# A two-helix minibinder against a MobA-like NTP transferase domain

The binder covers a patch where strands, a helix and adjoining loops of the target meet, mixing aromatic and aliphatic side chains with glutamates, glutamines and backbone groups. The target is a MobA-like NTP transferase domain-containing protein from Hahella, and the binder is a 64-residue minibinder that rests two helices on it.

Target sequence: MGWLILCAGQSSRFGSNKLLARLDNGRILLEQTLDHLVATGIPVFAVCRQDTPEVYEILERKGLEYGIAPQAQQGMGHSLAWGITQVVSWNWAGIVLADMPFIDVSTLKRLASVADAGNIILPEYQEADGLARAGHPVIFGHSFFKAIQTLQGDRGARSLLERYADSVIRQPVGDAGVLLDIDTPGDIPRE

Starting binder: QPLSLEERLARLERHLDINLRRLREYYRQKGESDSEAMRRDIAAVVAGFRRLARRMIAEYRAAQ

All structures and outcomes here are computed, and none comes from an experiment. Each variant is built on, and compared with, the best design so far, called the baseline.

## The rim of the interface

For R8K+A44T versus the starting baseline, the predicted advantage goes to the variant. Binder position 8 has no steady contact as either arginine or lysine. On helix 2, Thr44 keeps alanine's contact with target Gln50 and also reaches Asp51. Elsewhere, binder Arg11 gains a salt bridge to target Glu60, while binder Arg51 leaves Pro53. Threonine's extra reach may help, though its effect is not isolated. Both substitutions are carried forward.

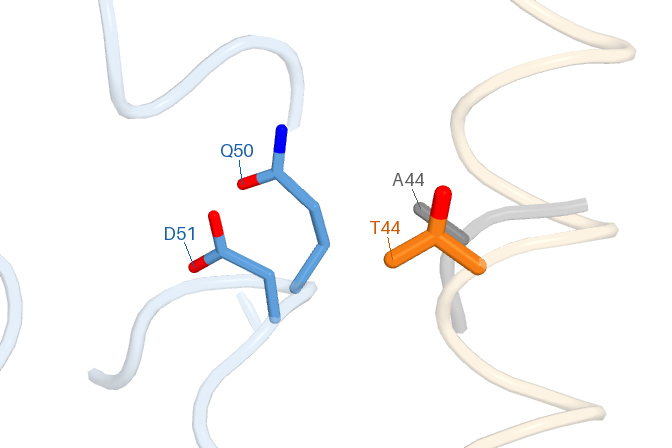
A44T beside target Gln50 and Asp51, with the old side chain gray, the new one orange and target residues blue. Throughout, dashed lines are the polar contacts of just the one model drawn; the text follows the consensus of the predictions, so the two can differ.

The L12I+R14K variant should bind less avidly than the baseline. On helix 1, Ile12 lies against target Glu60 as leucine does, but Lys14 drops arginine's salt bridge to Glu65. Binder Arg11 also loses its hydrogen bond to the Glu60 backbone. These polar losses may outweigh binder Arg51's return to Pro53.

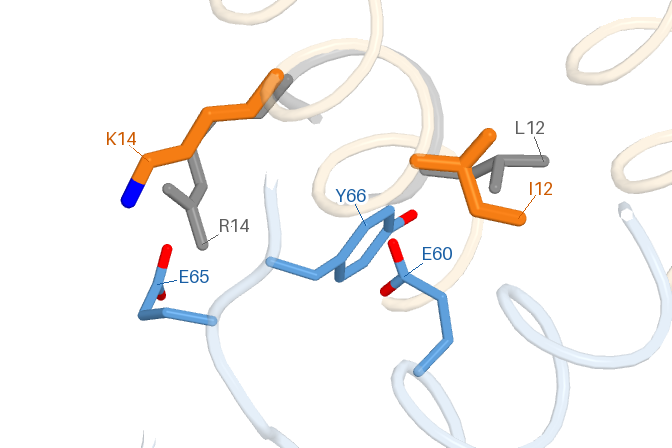
L12I+R14K with target Glu60, Glu65 and Tyr66.

With L12A+L52Y, predicted affinity is greatly diminished. In the baseline, binder Leu12 rests on target Glu60, and Leu52 of helix 2 on Tyr56 and Glu57. The variant cannot be placed reliably, so contacts cannot say whether shrinking one leucine or enlarging the other is responsible.

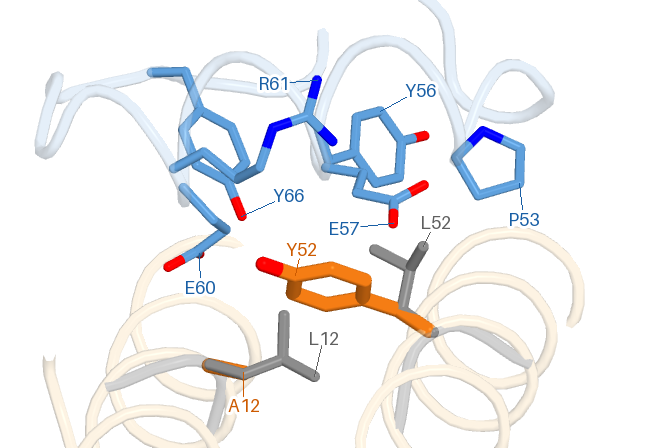
L12A+L52Y overlaid on the baseline pose, near target Tyr56, Glu57 and Glu60.

Adding Y26K+G48E+F49Y should make binding much weaker. No dependable arrangement emerges. Two aromatic contacts are at stake: binder Tyr26 with target Pro70, His78 and Trp82, and binder Phe49 with Tyr56, Tyr66 and Ile68. Binder Gly48 only grazes Pro53. Two new charges and a hydroxyl may suit these largely nonpolar surfaces poorly.

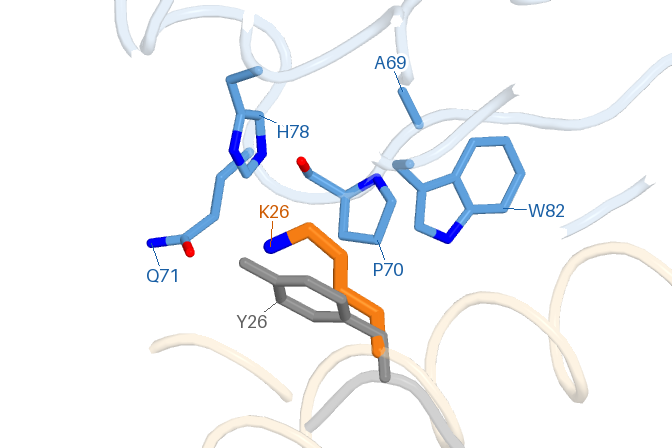
Y26K overlaid on the baseline pose, near target Pro70, His78 and Trp82.

## Helix 1 along the target's strand

The R22P+L23I change is predicted to hurt binding badly. Binder Arg22 lies against target Phe45 and Trp82 and hydrogen-bonds to Gln86 and the Tyr66 backbone. Proline keeps only Trp82 and, lacking a backbone NH, probably strains the helix. Ile23 merely brushes Ile68 and Pro70, where leucine sits against Pro70. Binder Arg11 also loses both links to Glu60, and binder His15 leaves Tyr66.

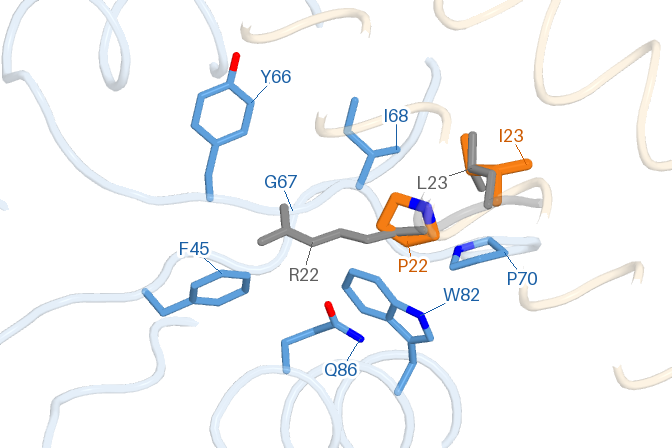
R22P+L23I with target Phe45, Tyr66, Pro70, Trp82 and Gln86.

For Y26A versus the baseline, the predicted advantage goes to the baseline. Alanine still touches target Pro70 but falls short of His78 and Trp82, and binder Asp41 loses its hydrogen bond to the Gln71 backbone. The tyrosine ring appears useful because it spans a surface that a methyl group cannot.

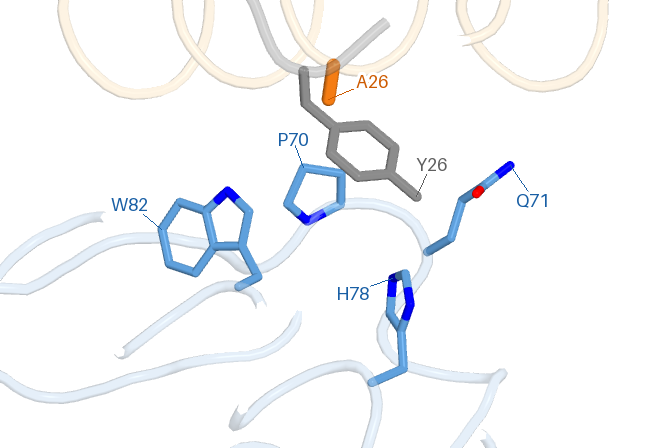
Y26A with target Pro70, Gln71, His78 and Trp82.

The H15K variant should bind far less avidly than the baseline. Binder His15 hydrogen-bonds to target Glu60 and Glu65 and nestles against Glu60 and Tyr66. Lysine keeps Tyr66 and forms a salt bridge with Glu65, but abandons Glu60. Binder Arg11, Asn19 and Phe49 each lose a contact too. Even beside glutamates, a flexible positive charge seems a poor replacement for a compact hydrogen-bonding ring.

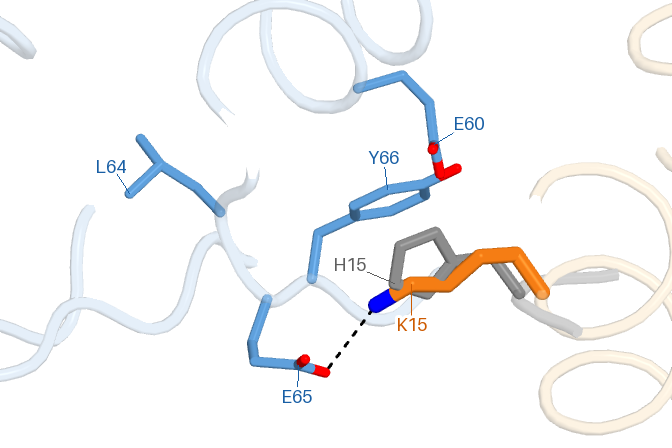
H15K with target Glu60, Glu65 and Tyr66.

With R22W, predicted affinity falls steeply. The binder adopts a different pose, with tryptophan against target Pro70, Gln71 and Trp82 and without arginine's hydrogen bonds to Tyr66 and Gln86. Aromatic neighbours evidently do not guarantee a home for another ring.

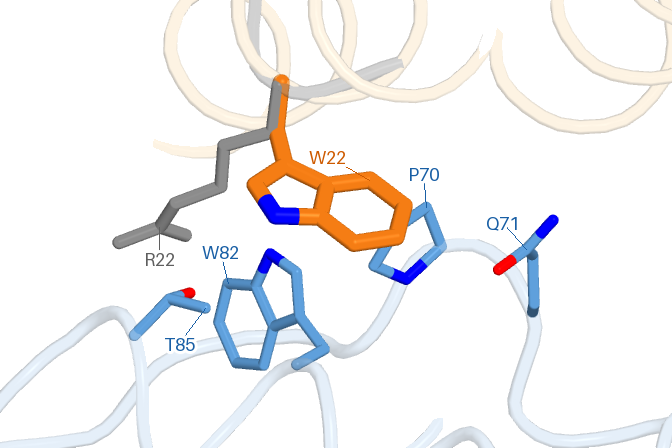
R22W, with the old binder overlaid on the new pose, near target Pro70, Gln71 and Trp82.

## Helix 2 against the target's helix

Adding L52Y alone should make binding much weaker. Leucine fits against target Tyr56 and Glu57, whereas the tyrosine variant has no trustworthy placement, perhaps because the ring is too large. This substitution could by itself account for the L12A+L52Y result, which leaves the effect of L12A unknown.

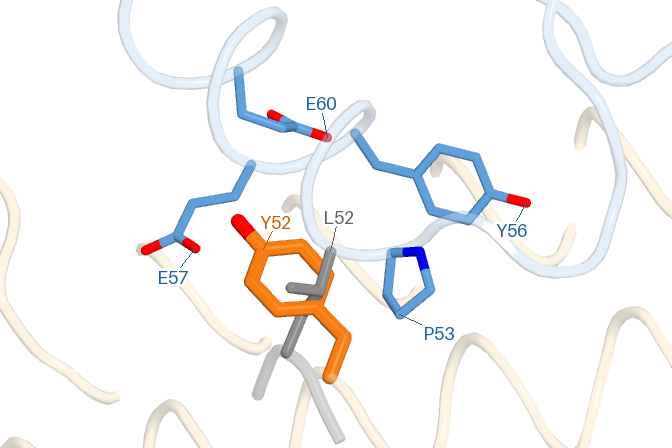
L52Y with target Pro53, Tyr56, Glu57 and Glu60.

The G48A change is predicted to help binding. Where glycine hardly reaches target Pro53, alanine's methyl group sits against it. Filling this small gap probably helps, as may alanine's stronger preference for helices. Ala48 joins the baseline.

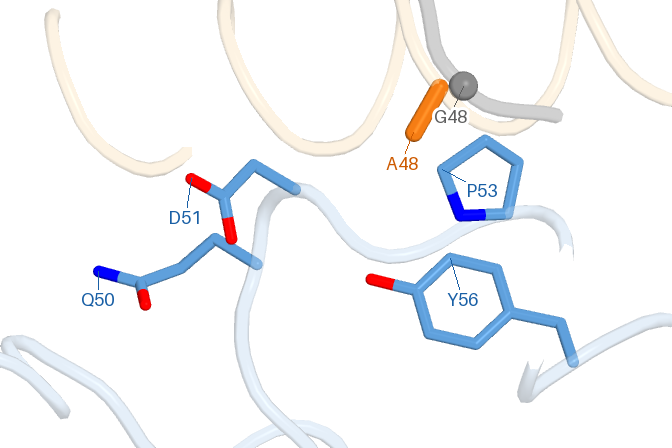
G48A with target Gln50, Asp51, Pro53 and Tyr56.

## Around target Pro70 and Trp82

For L12V+R22E+L23I versus the baseline, predictions strongly favor the baseline. Binder Val12 still meets target Glu60. Glu22 retains Trp82 and a hydrogen bond to Gln86, but loses Phe45 and the Tyr66 backbone, whose carbonyl cannot accept a hydrogen bond from a carboxylate. Ile23 again only skims Pro70, and binder Lys30 loses a hydrogen bond to Gln71. Reversing the charge at 22 is a plausible cause, though not an isolated one.

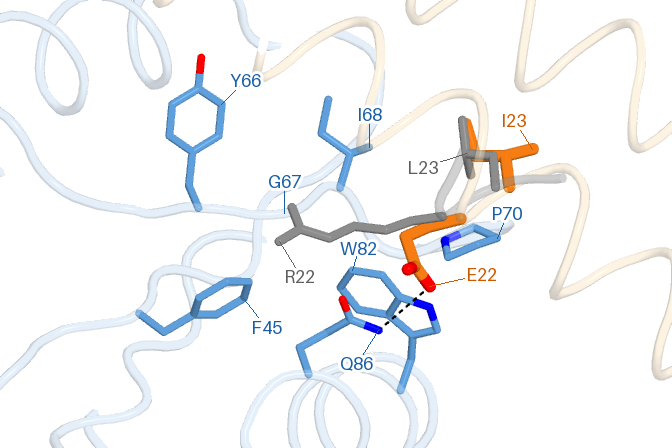
R22E+L23I with target Phe45, Tyr66, Pro70, Trp82 and Gln86.

The R22L+L23F+R55K variant should bind less avidly than the baseline. Binder Leu22 touches only target Trp82. On helix 2, Lys55 pairs with Glu57 alone, whereas arginine bridges Glu54 and Glu57. Phe23, however, extends leucine's Pro70 contact to Gln50 and Ile68, which may explain why the predicted loss is milder than in the other variants lacking Arg22.

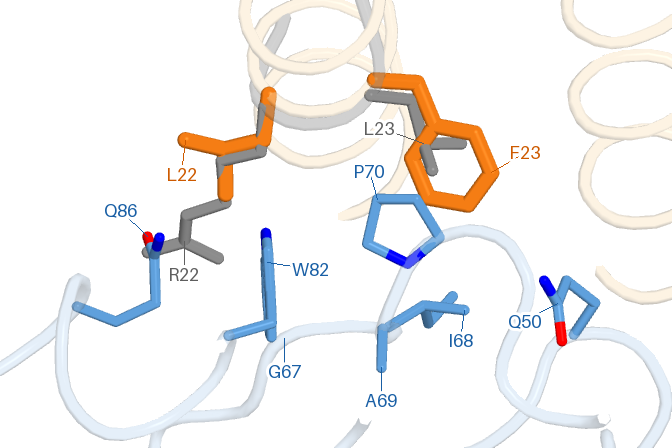
R22L+L23F with target Gln50, Ile68, Pro70, Trp82 and Gln86.

With N19Y+Y27F+D41E, predicted affinity drops sharply. No convincing complex forms. In the baseline, binder Asn19 lies on target Gly67 and Ile68 and hydrogen-bonds to the Ile68 backbone, Tyr27 touches Gln71, and Asp41 hydrogen-bonds to Gln50 and the Gln71 backbone. A ring at 19 might crowd the strand, and a longer acid at 41 might overshoot its partners.

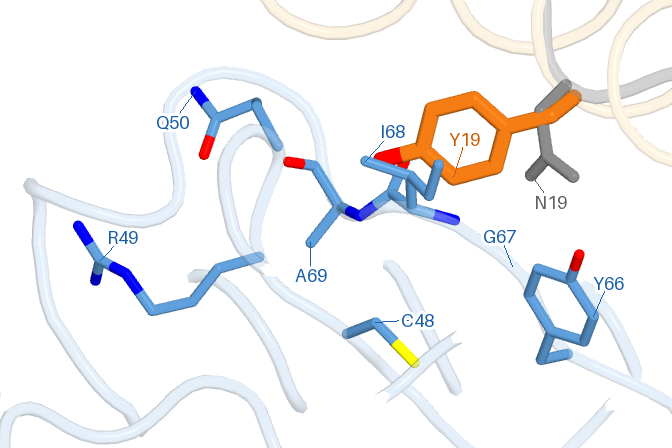
N19Y overlaid on the baseline pose, near target Tyr66, Gly67 and Ile68.

Adding Y26L+V45A should make binding much weaker. Leucine lacks the ring and hydroxyl with which binder Tyr26 covers target Pro70, His78 and Trp82 and hydrogen-bonds to Gln71. Alanine shortens binder Val45, which contacts Gln50 and Ile68. Trimming both helices may remove too much support, but the variant's position is too uncertain to tell.

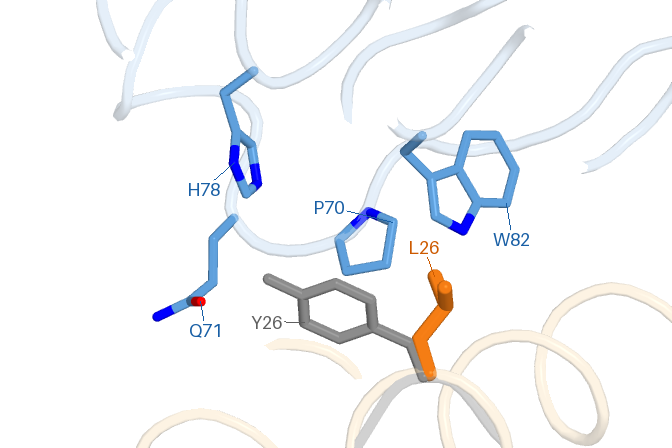
Y26L overlaid on the baseline pose, near target Pro70, Gln71, His78 and Trp82.

## Both helices around target Gln50 and Ile68

The Y27H+T44N+A48Y change is predicted to hurt binding severely. Binder His27 no longer holds target Gln71, and Asn44 loses Asp51 and scarcely meets Gln50. Tyr48 trades Pro53 for Gln50, Asp51 and Tyr56. Binder Lys30 and Asp41 also let go of Gln71, although Arg14 gains a salt bridge to Glu65. The bulky tyrosine may be pushing helix 2 off that loop.

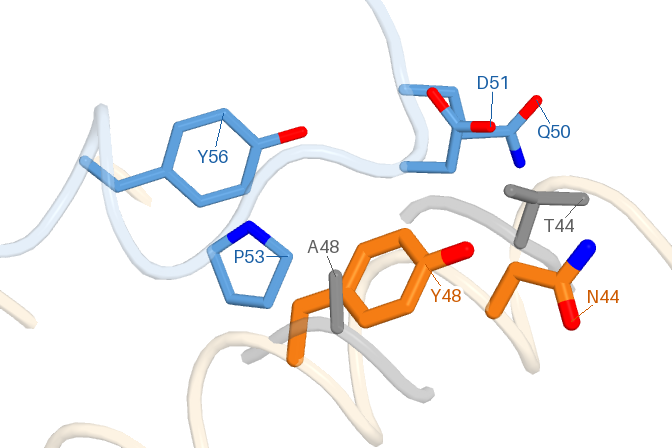
T44N+A48Y with target Gln50, Asp51, Pro53 and Tyr56.

For N19Q+L23F+L52V versus the baseline, the predicted advantage goes to the variant. One carbon longer than asparagine, binder Gln19 gives up target Gly67 but hydrogen-bonds to the backbone of both Tyr66 and Ile68. Phe23 again spans Gln50, Ile68 and Pro70, while Val52 adds Pro53 to Tyr56 and Glu57. Binder Ala48 now reaches Tyr56 and Arg55 settles against Glu57, though His15 leaves Tyr66. The smaller valine may let helix 2 sit closer, but the three substitutions share the credit, and all enter the baseline.

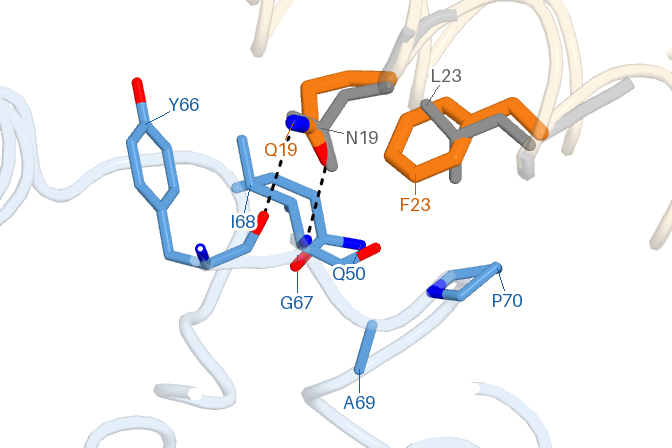
N19Q+L23F with target Gln50, Tyr66, Ile68 and Pro70.

The L12Y+A48S+F49Y variant should bind far less avidly than the baseline. Binder Tyr12 stays on target Glu60, and Ser48 keeps alanine's contacts while adding a hydrogen bond to the Gln50 backbone. Tyr49, however, loses Tyr66. Binder His15 shifts from Glu60 to Tyr66, and Arg11 loses its Glu60 salt bridge. The new hydrogen bonds apparently cannot repay these losses or the cost of putting hydroxyls on a nonpolar face.

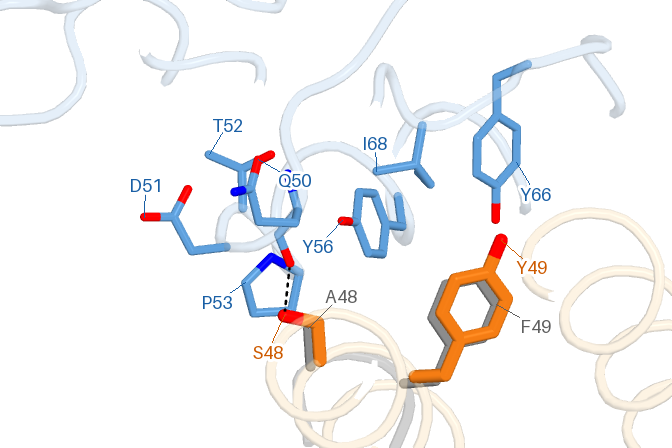
A48S+F49Y with target Gln50, Pro53, Tyr56, Tyr66 and Ile68.

With F23Y+Y26L+V52A, predicted affinity is far below the baseline's. The binder gains a hydroxyl at 23 near target Ile68 and Pro70, loses the ring at 26 beside Trp82, and shrinks at 52 beside Tyr56. With no credible pose to inspect, these effects cannot be separated.

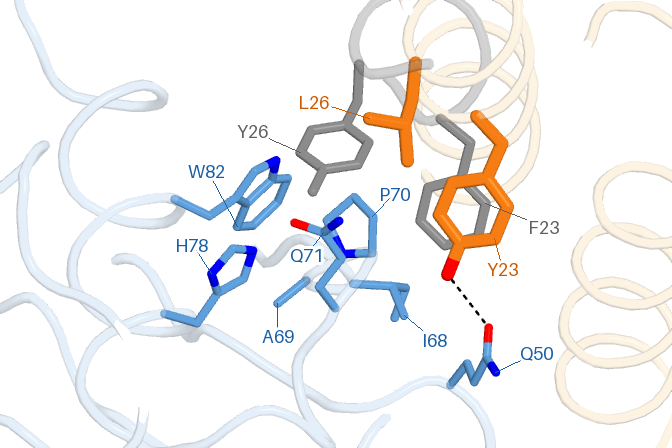
F23Y+Y26L overlaid on the baseline pose, near target Ile68, Pro70, His78 and Trp82.

## The whole interface

The best design carries R8K+N19Q+L23F+A44T+G48A+L52V. It is predicted to bind far better than the start, and its interface is modelled with confidence.

Final binder: QPLSLEEKLARLERHLDIQLRRFREYYRQKGESDSEAMRRDIATVVAAFRRVARRMIAEYRAAQ

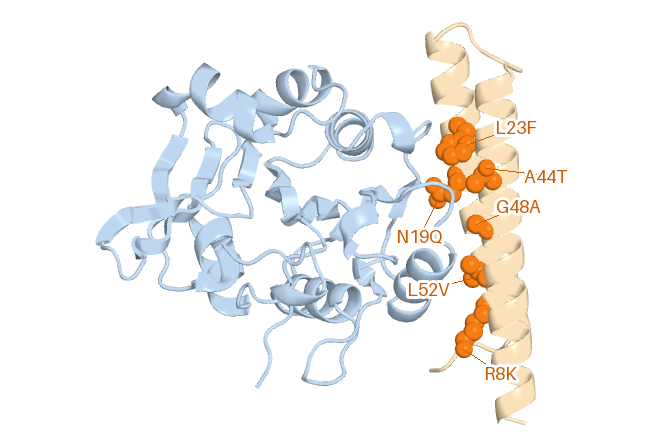
The final complex, with the target pale blue, the binder pale orange and side chains that differ from the start as orange spheres.

On binder helix 1, the predictions favor Arg11 and His15 at target Glu60, and glutamine at 19 to hydrogen-bond along the strand. They favor arginine at 22, which can lie against target Phe45 and Trp82 while donating hydrogen bonds, and rings at 23 and 26: phenylalanine over target Ile68 and Pro70, and tyrosine reaching His78 and Trp82.

On helix 2, they favor Asp41 and Thr44 at the target's loops, nonpolar Val45 and Phe49 around target Ile68, compact Ala48 and Val52 against target Pro53 and Tyr56, and Arg55 between target Glu54 and Glu57. Many of these preferences rest on contacts or grouped substitutions.

The clearest things to avoid, by prediction, are lysine at binder position 15, replacing Arg22, stripping the ring from 26 and placing tyrosine at 52. Grouped substitutions also caution against bulk or polarity at 48 and a hydroxyl at 49.